# Side chains at the interface of a nanobody and a Bradyrhizobium protein

The target was the regulator of ribonuclease activity B domain-containing protein from Bradyrhizobium.

Target sequence: MCEKRHRSPSSDWPRNSDGDVLRSMAKRGFDFSLPHEIDFNIDFQAWPPPAEAIQLLRSKCQDVKIYDEGQYVQLRINAHVTYEFVIRTQADFSEQMKAFGGVCESWGVFYMPFKPEA

Starting nanobody, numbered sequentially along the chain: QVKLEESGGGLVQAGGSLRLSCAASGRTSRIYAMGWFRQTPGKERELVAAIRWSGGTTHYADSVKGRFTISRDNAKSTVYLQMNSLKPEDTAVYYCAALLFSSFEYYWGPGTQVTVSS

All structures and binding outcomes described here were predicted by computation, and none was measured.

## The CDR3 aromatics and the surface around target Phe110

The first candidate, F101L in CDR3, had lower predicted affinity than the starting design, which remained the parent. The binder's Phe101 had rested against target Asn41 and Tyr72, whereas leucine only grazed Asn41, Ser106 and Trp107. Nearby, binder Phe104 lost contact with target Arg28, and binder Glu105 lost its hydrogen bond to target Ser24. A flat ring probably filled this site and supported the loop better than a branched side chain.

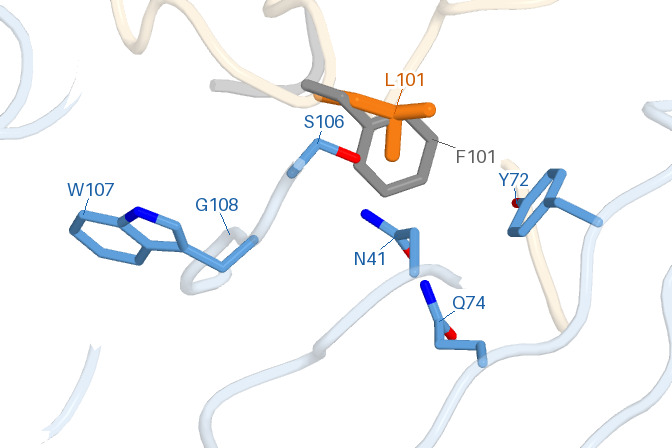
F101L is shown with the old side chain in gray, the new one in orange and target residues, including Asn41, Tyr72 and Trp107, in blue. The close-ups each come from a single predicted structure, whose polar contacts are dashed; the description keeps to bonds found in a majority of the models.

Y106F, also in CDR3, left predicted binding essentially unchanged and was not kept. Phenylalanine lay against target Arg28 and Phe114 just as tyrosine had, suggesting that the hydroxyl contributed little.

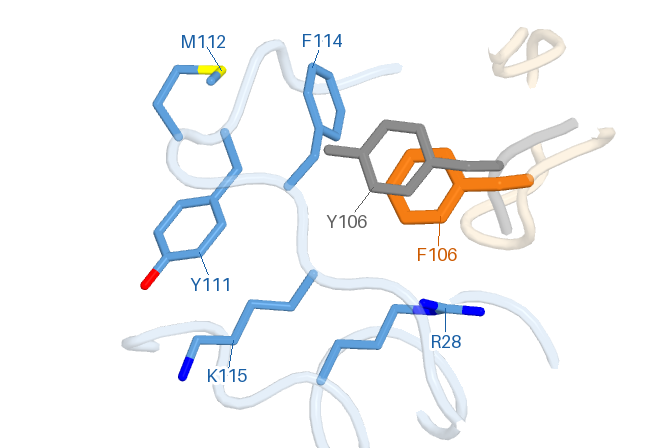
Y106F is shown beside target Arg28 and Phe114.

In CDR1, A33S was computed to be about neutral, so alanine stayed. Both side chains touched target Phe110. Other contacts shifted, with binder Arg30 gaining a salt bridge to target Asp43 and binder Glu105 losing its hydrogen bond to target Ser24, but no net advantage emerged.

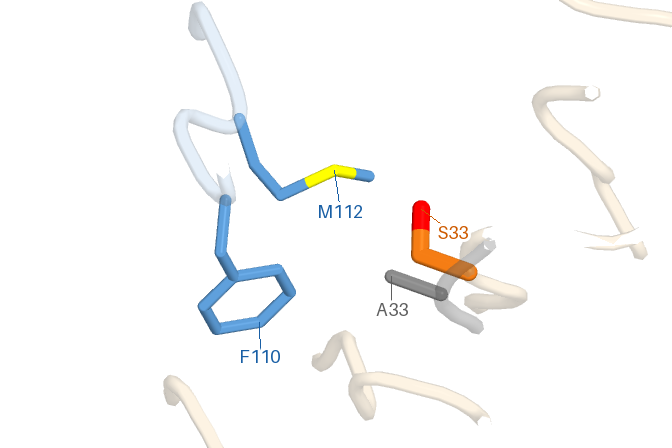
A33S is shown with target Phe110 and Met112.

The CDR2 replacement R52Y scored below the parent. Binder Arg52 had formed a salt bridge with target Asp39 and a hydrogen bond with Gln74 while leaning on Phe110. Tyrosine kept only the Phe110 contact, and binder Ser54, Thr57 and His59 also lost interactions. Removing a positive charge from beside target Arg76 might have relieved some repulsion, but the pairing with Asp39 appeared to matter more.

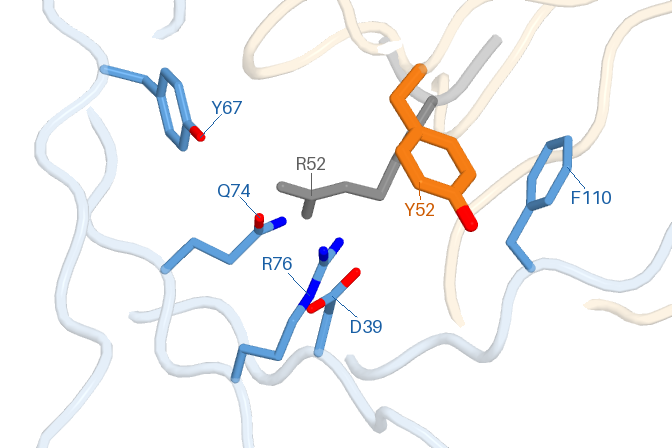
R52Y is shown among target Asp39, Gln74, Arg76 and Phe110.

Predicted binding was sharply reduced by Y32W in CDR1. Binder Tyr32 had lain across target Asp39, Gly108, Val109 and Phe110, hydrogen bonding to Asp39 and to the Phe110 backbone. The tryptophan candidate could not be placed reliably on the target, so its contacts were unknown. The larger double ring may have been too bulky for the site.

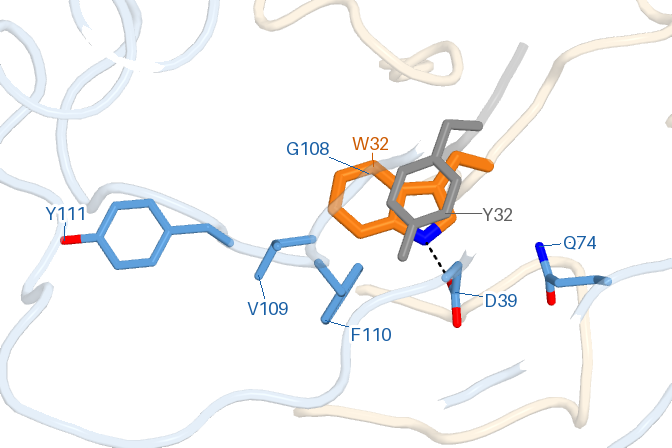
Y32W is shown near target Asp39, Gly108, Val109 and Phe110.

At the same position, Y32F had a negative predicted effect. Phenylalanine covered the same target residues as tyrosine, but the hydrogen bonds to Asp39 and the Phe110 backbone disappeared. Covering polar groups without offering them a partner is generally costly, which could explain why the ring alone fell short.

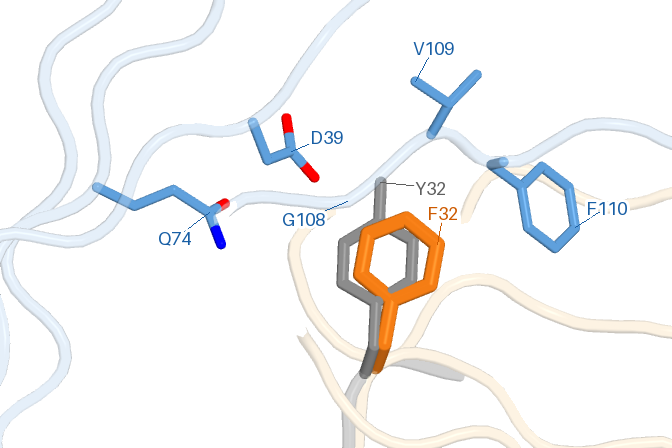
Y32F is shown against target Asp39 and the stretch from Gly108 to Phe110.

F104H in CDR3 was computed to be unfavorable. Binder Phe104 had nestled among Ser24, Met25 and Arg28 of the target helix and the loop residues Phe30 and Tyr111. Histidine instead touched target Val21 and Gly108, hydrogen bonded to the Trp107 backbone and used its own backbone to bond with Arg28. The smaller, more polar ring seemed a poor substitute in a site lined with methionine and aromatic side chains.

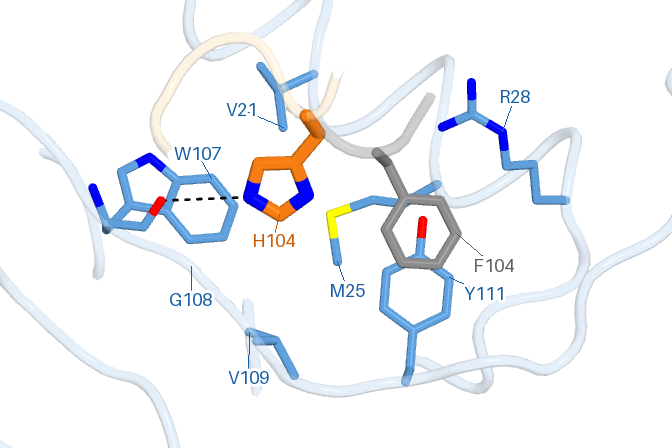
F104H is shown with target Val21, Met25, Arg28, Trp107 and Tyr111.

## The target backbone at Val109 and the strands facing CDR2

L99R in CDR3 raised predicted affinity, and this candidate became the parent. Binder Leu99 had scarcely reached target Val109, whereas arginine hydrogen bonded to that residue's backbone. Binder Arg30 also gained a salt bridge with target Asp43 and a hydrogen bond with Ser106. A long hydrogen bond donor plausibly suited the exposed backbone better than leucine did. The Arg30 salt bridge was unlikely to be the whole explanation, since it had also appeared with F101L, A33S and F104H.

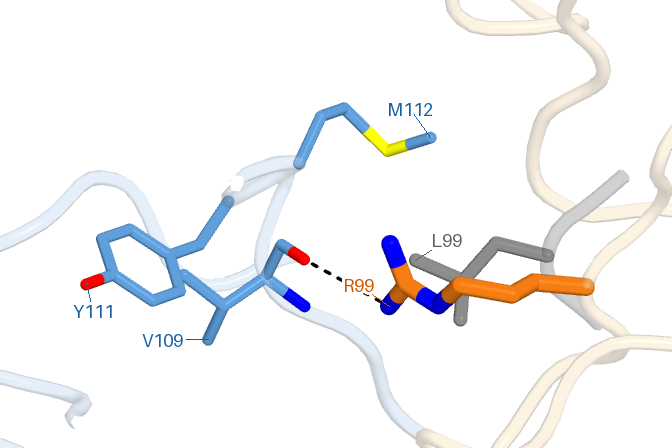
L99R is shown alongside target Val109, Tyr111 and Met112.

R52Y was tried again, now with Arg99 present, and scored far below the parent. In this parent, binder Arg52 formed salt bridges with both Glu37 and Asp39 of the target. Tyrosine gave these up and retained only the contact with Phe110. The larger penalty was consistent with arginine having become more deeply engaged with the acidic patch.

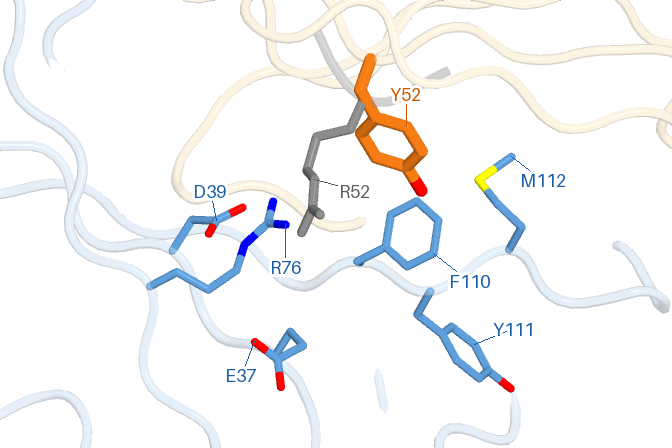
R52Y is shown with target Glu37, Asp39, Arg76 and Phe110.

With G55Y in CDR2, predicted affinity was lower. Binder Gly55 had merely brushed target Tyr67, while tyrosine reached Asp63, Lys65, Gln74 and Arg76 and hydrogen bonded to Asp63. These added contacts did not explain the decline. The loop may have needed glycine's backbone freedom, or the accompanying loss of contact between binder Tyr106 and target Phe114 may have mattered.

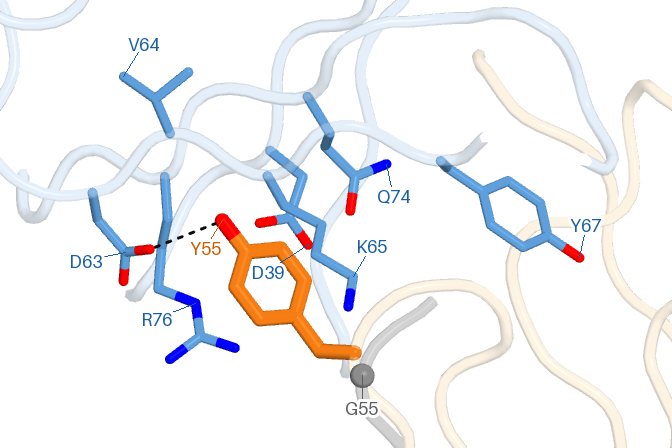
G55Y is shown near target Asp63, Lys65, Tyr67, Gln74 and Arg76.

## The target helix and the binder's CDR1

F104Y in CDR3 scored about level with the parent and was not adopted. In the parent, binder Phe104 sat against target Met25 and Arg28. Tyrosine kept that packing and added Ser24, although its backbone no longer bonded to Arg28. Taken with the histidine result, this suggested that the helix preferred a six-membered aromatic ring, with or without a hydroxyl.

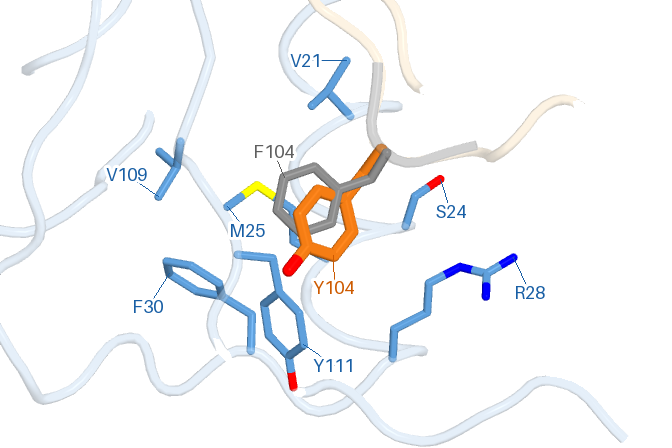
F104Y is shown beside target Ser24, Met25 and Arg28.

The predicted effect of A33D in CDR1 was positive, making L99R+A33D the parent. Aspartate touched target Phe110, as alanine and serine had, so the direct contact did not account for the gain. Elsewhere, binder Arg45, Phe104 and Glu105 picked up contacts with target Pro116, Phe114 and Ser24, respectively, while binder Arg99 lost its bond to the target Val109 backbone. The negative charge may have subtly reseated the binder's loops, though serine had been tested only before Arg99 was introduced.

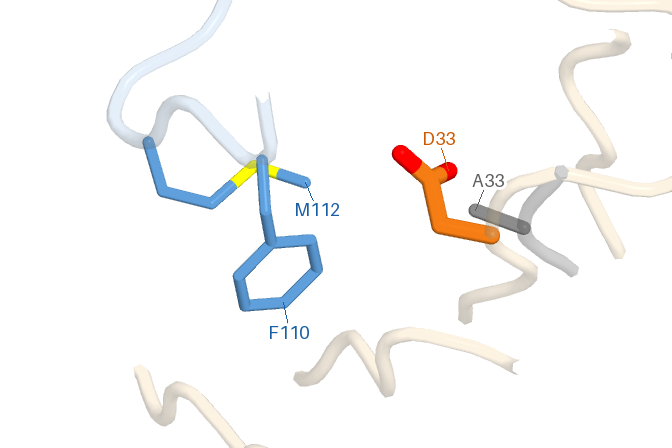
A33D is shown next to target Phe110 and Met112.

Y32N improved predicted binding and was carried forward, giving the parent L99R+A33D+Y32N. The tyrosine's broad packing and its bonds to target Asp39 and Phe110 gave way to a hydrogen bond from asparagine to the target Val109 backbone. Binder Arg52 gained a bond to the target Glu37 backbone, and binder Phe104 reached target Val109. Alongside the tryptophan and phenylalanine results, this implied that a well-placed polar group mattered more here than aromatic bulk. Asparagine was tested only with Arg99 and Asp33 present, so its benefit may have depended on them.

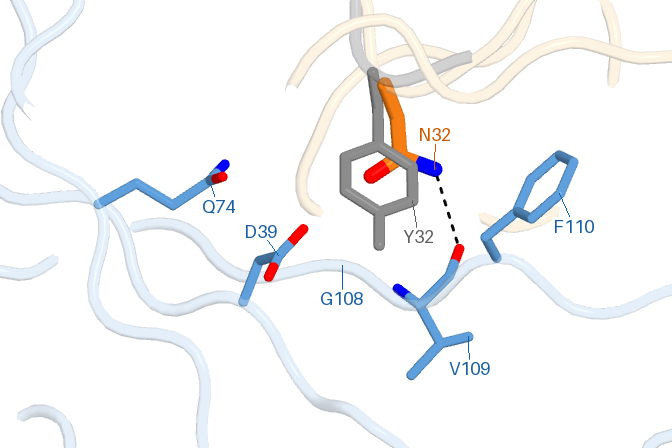
Y32N is shown with target Asp39, Gly108, Val109 and Phe110.

## The CDR2 surface and the tip of CDR3

S54G in CDR2 made no appreciable difference to predicted affinity, and the parent was retained. Binder Ser54 had touched target Tyr67 and hydrogen bonded to Gln74 and Arg76. Glycine preserved only the bond from its own backbone to Arg76. The serine side chain's bonds were apparently worth little, perhaps because water could satisfy the same groups.

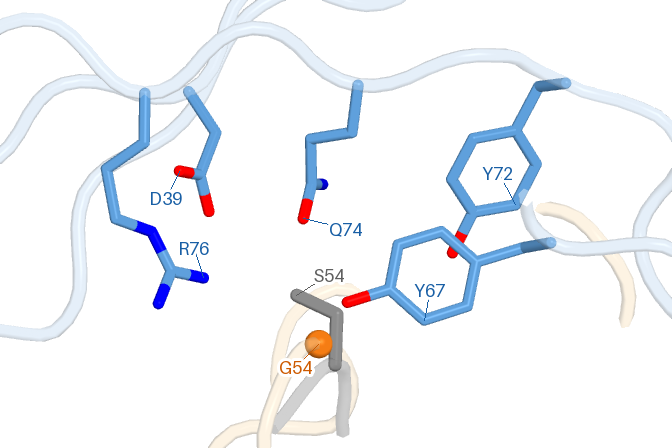
S54G is shown among target Tyr67, Gln74 and Arg76.

Predicted binding was practically unchanged by S103G in CDR3, which was set aside. Serine and glycine each made only glancing contact with target Val21, so there was little to lose. A new bond from binder Arg99 to the target Tyr111 backbone brought no evident benefit.

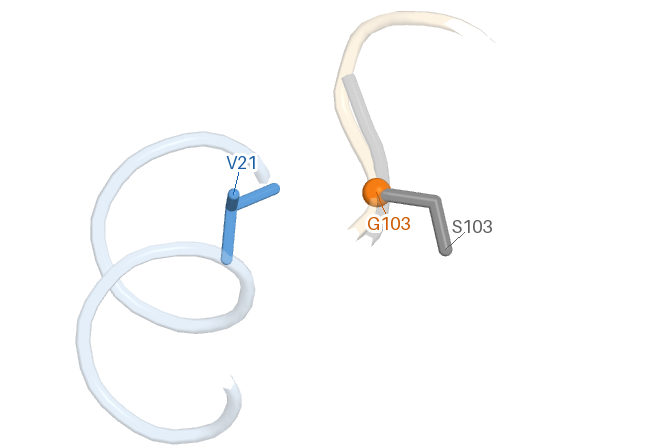
S103G is shown near target Val21.

The CDR2 candidate I51V scored about the same as the parent and was not taken forward. Both isoleucine and valine lay at the very edge of contact with target Phe110, so trimming the side chain probably left the interface undisturbed.

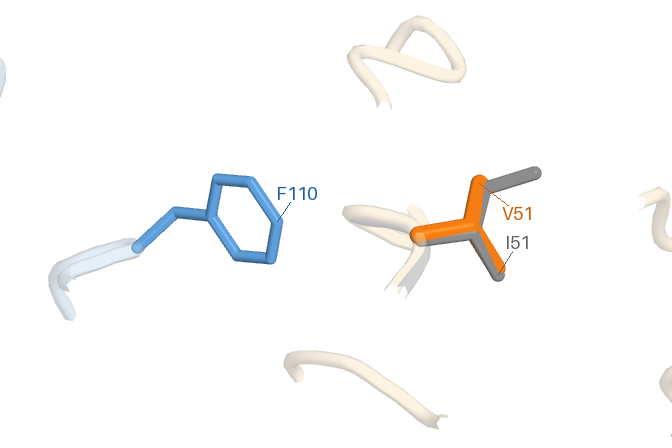
I51V is shown with target Phe110.

R52K had a roughly neutral predicted effect, and arginine stayed. Lysine lost the interactions with target Glu37 but kept the salt bridge to Asp39 and the contact with Phe110, still close to the positive Arg76. Set against both tyrosine candidates, this pointed to a positive charge within reach of target Asp39 as the main requirement at binder position 52.

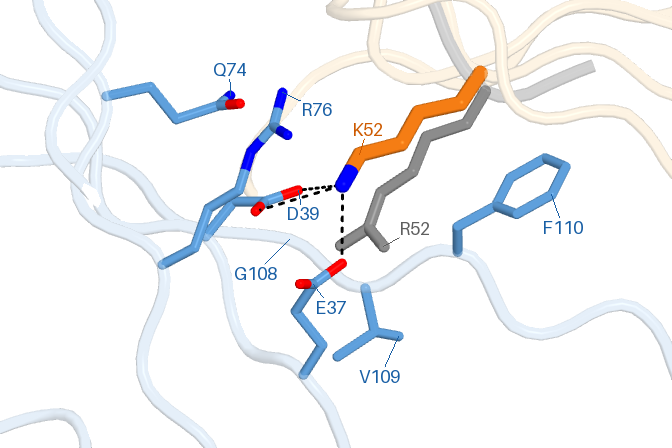
R52K is shown beside target Glu37, Asp39, Arg76 and Phe110.

S54Y was computed to be neither favorable nor unfavorable and did not displace the parent. Tyrosine kept the contact with target Tyr67 and exchanged serine's bonds to Gln74 and Arg76 for contact with Tyr72 and a bond to the Gly70 backbone. With glycine, serine and tyrosine faring alike, this position appeared tolerant of very different sizes.

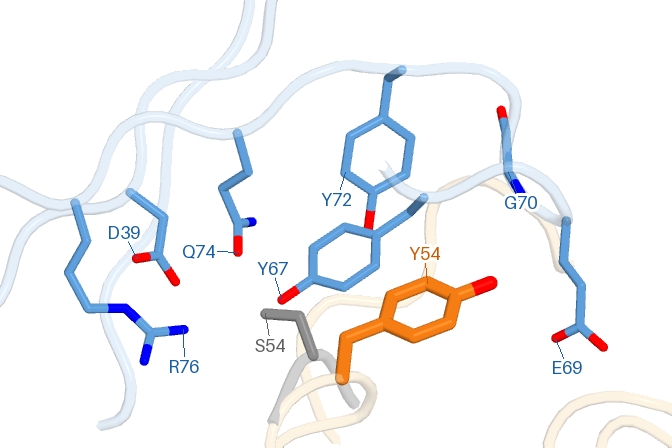
S54Y is shown with target Tyr67, Gly70, Tyr72, Gln74 and Arg76.

A50Q, at the start of CDR2, reduced predicted binding. Glutamine met target Phe110 as alanine had, but binder Arg45 lost contact with target Pro116, and binder Glu105 lost its packing against target Ser24. The local contact offered no explanation, although the longer polar side chain may have nudged the binder out of its previous seating.

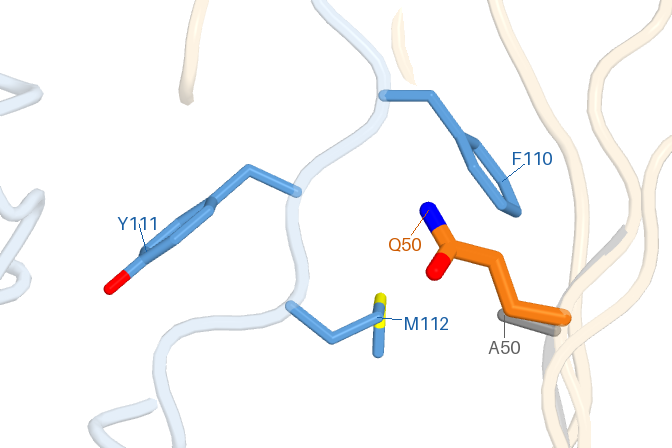
A50Q is shown near target Phe110, Tyr111 and Met112.

## The whole interface

The best design was L99R+A33D+Y32N. Its predicted affinity was much higher than that of the starting nanobody, and its interface was modelled with confidence.

Final sequence: QVKLEESGGGLVQAGGSLRLSCAASGRTSRINDMGWFRQTPGKERELVAAIRWSGGTTHYADSVKGRFTISRDNAKSTVYLQMNSLKPEDTAVYYCAARLFSSFEYYWGPGTQVTVSS

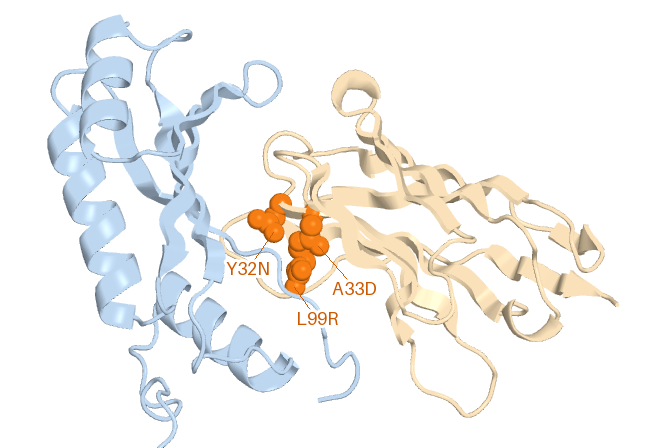
The final complex is shown with the target in pale blue, the binder in pale orange and the side chains of L99R+A33D+Y32N as orange spheres.

The predictions favored a binder that surrounded target Phe110 while offering polar partners to the neighboring backbone. On the binder, that meant asparagine at position 32, aspartate at 33, arginine at 99 and a small residue such as alanine at 50. They also favored arginine or lysine at 52 to pair with target Asp39, phenylalanine at 101 against target Asn41 and Tyr72, and phenylalanine or tyrosine at 104 against the target helix. Binder Ser102 bonded to the target Trp107 backbone, and framework residues met the target loop from Met112 to Glu117, but their importance was not tested.

Binder positions 51, 54, 103 and 106 accepted the replacements tried without a predicted gain. The predictions argued against tryptophan or phenylalanine at 32, glutamine at 50, an uncharged ring at 52, tyrosine in place of Gly55, leucine at 101 and histidine at 104. Overall, they favored matching the target's local charge, polarity and shape over simply enlarging side chains to touch more of it.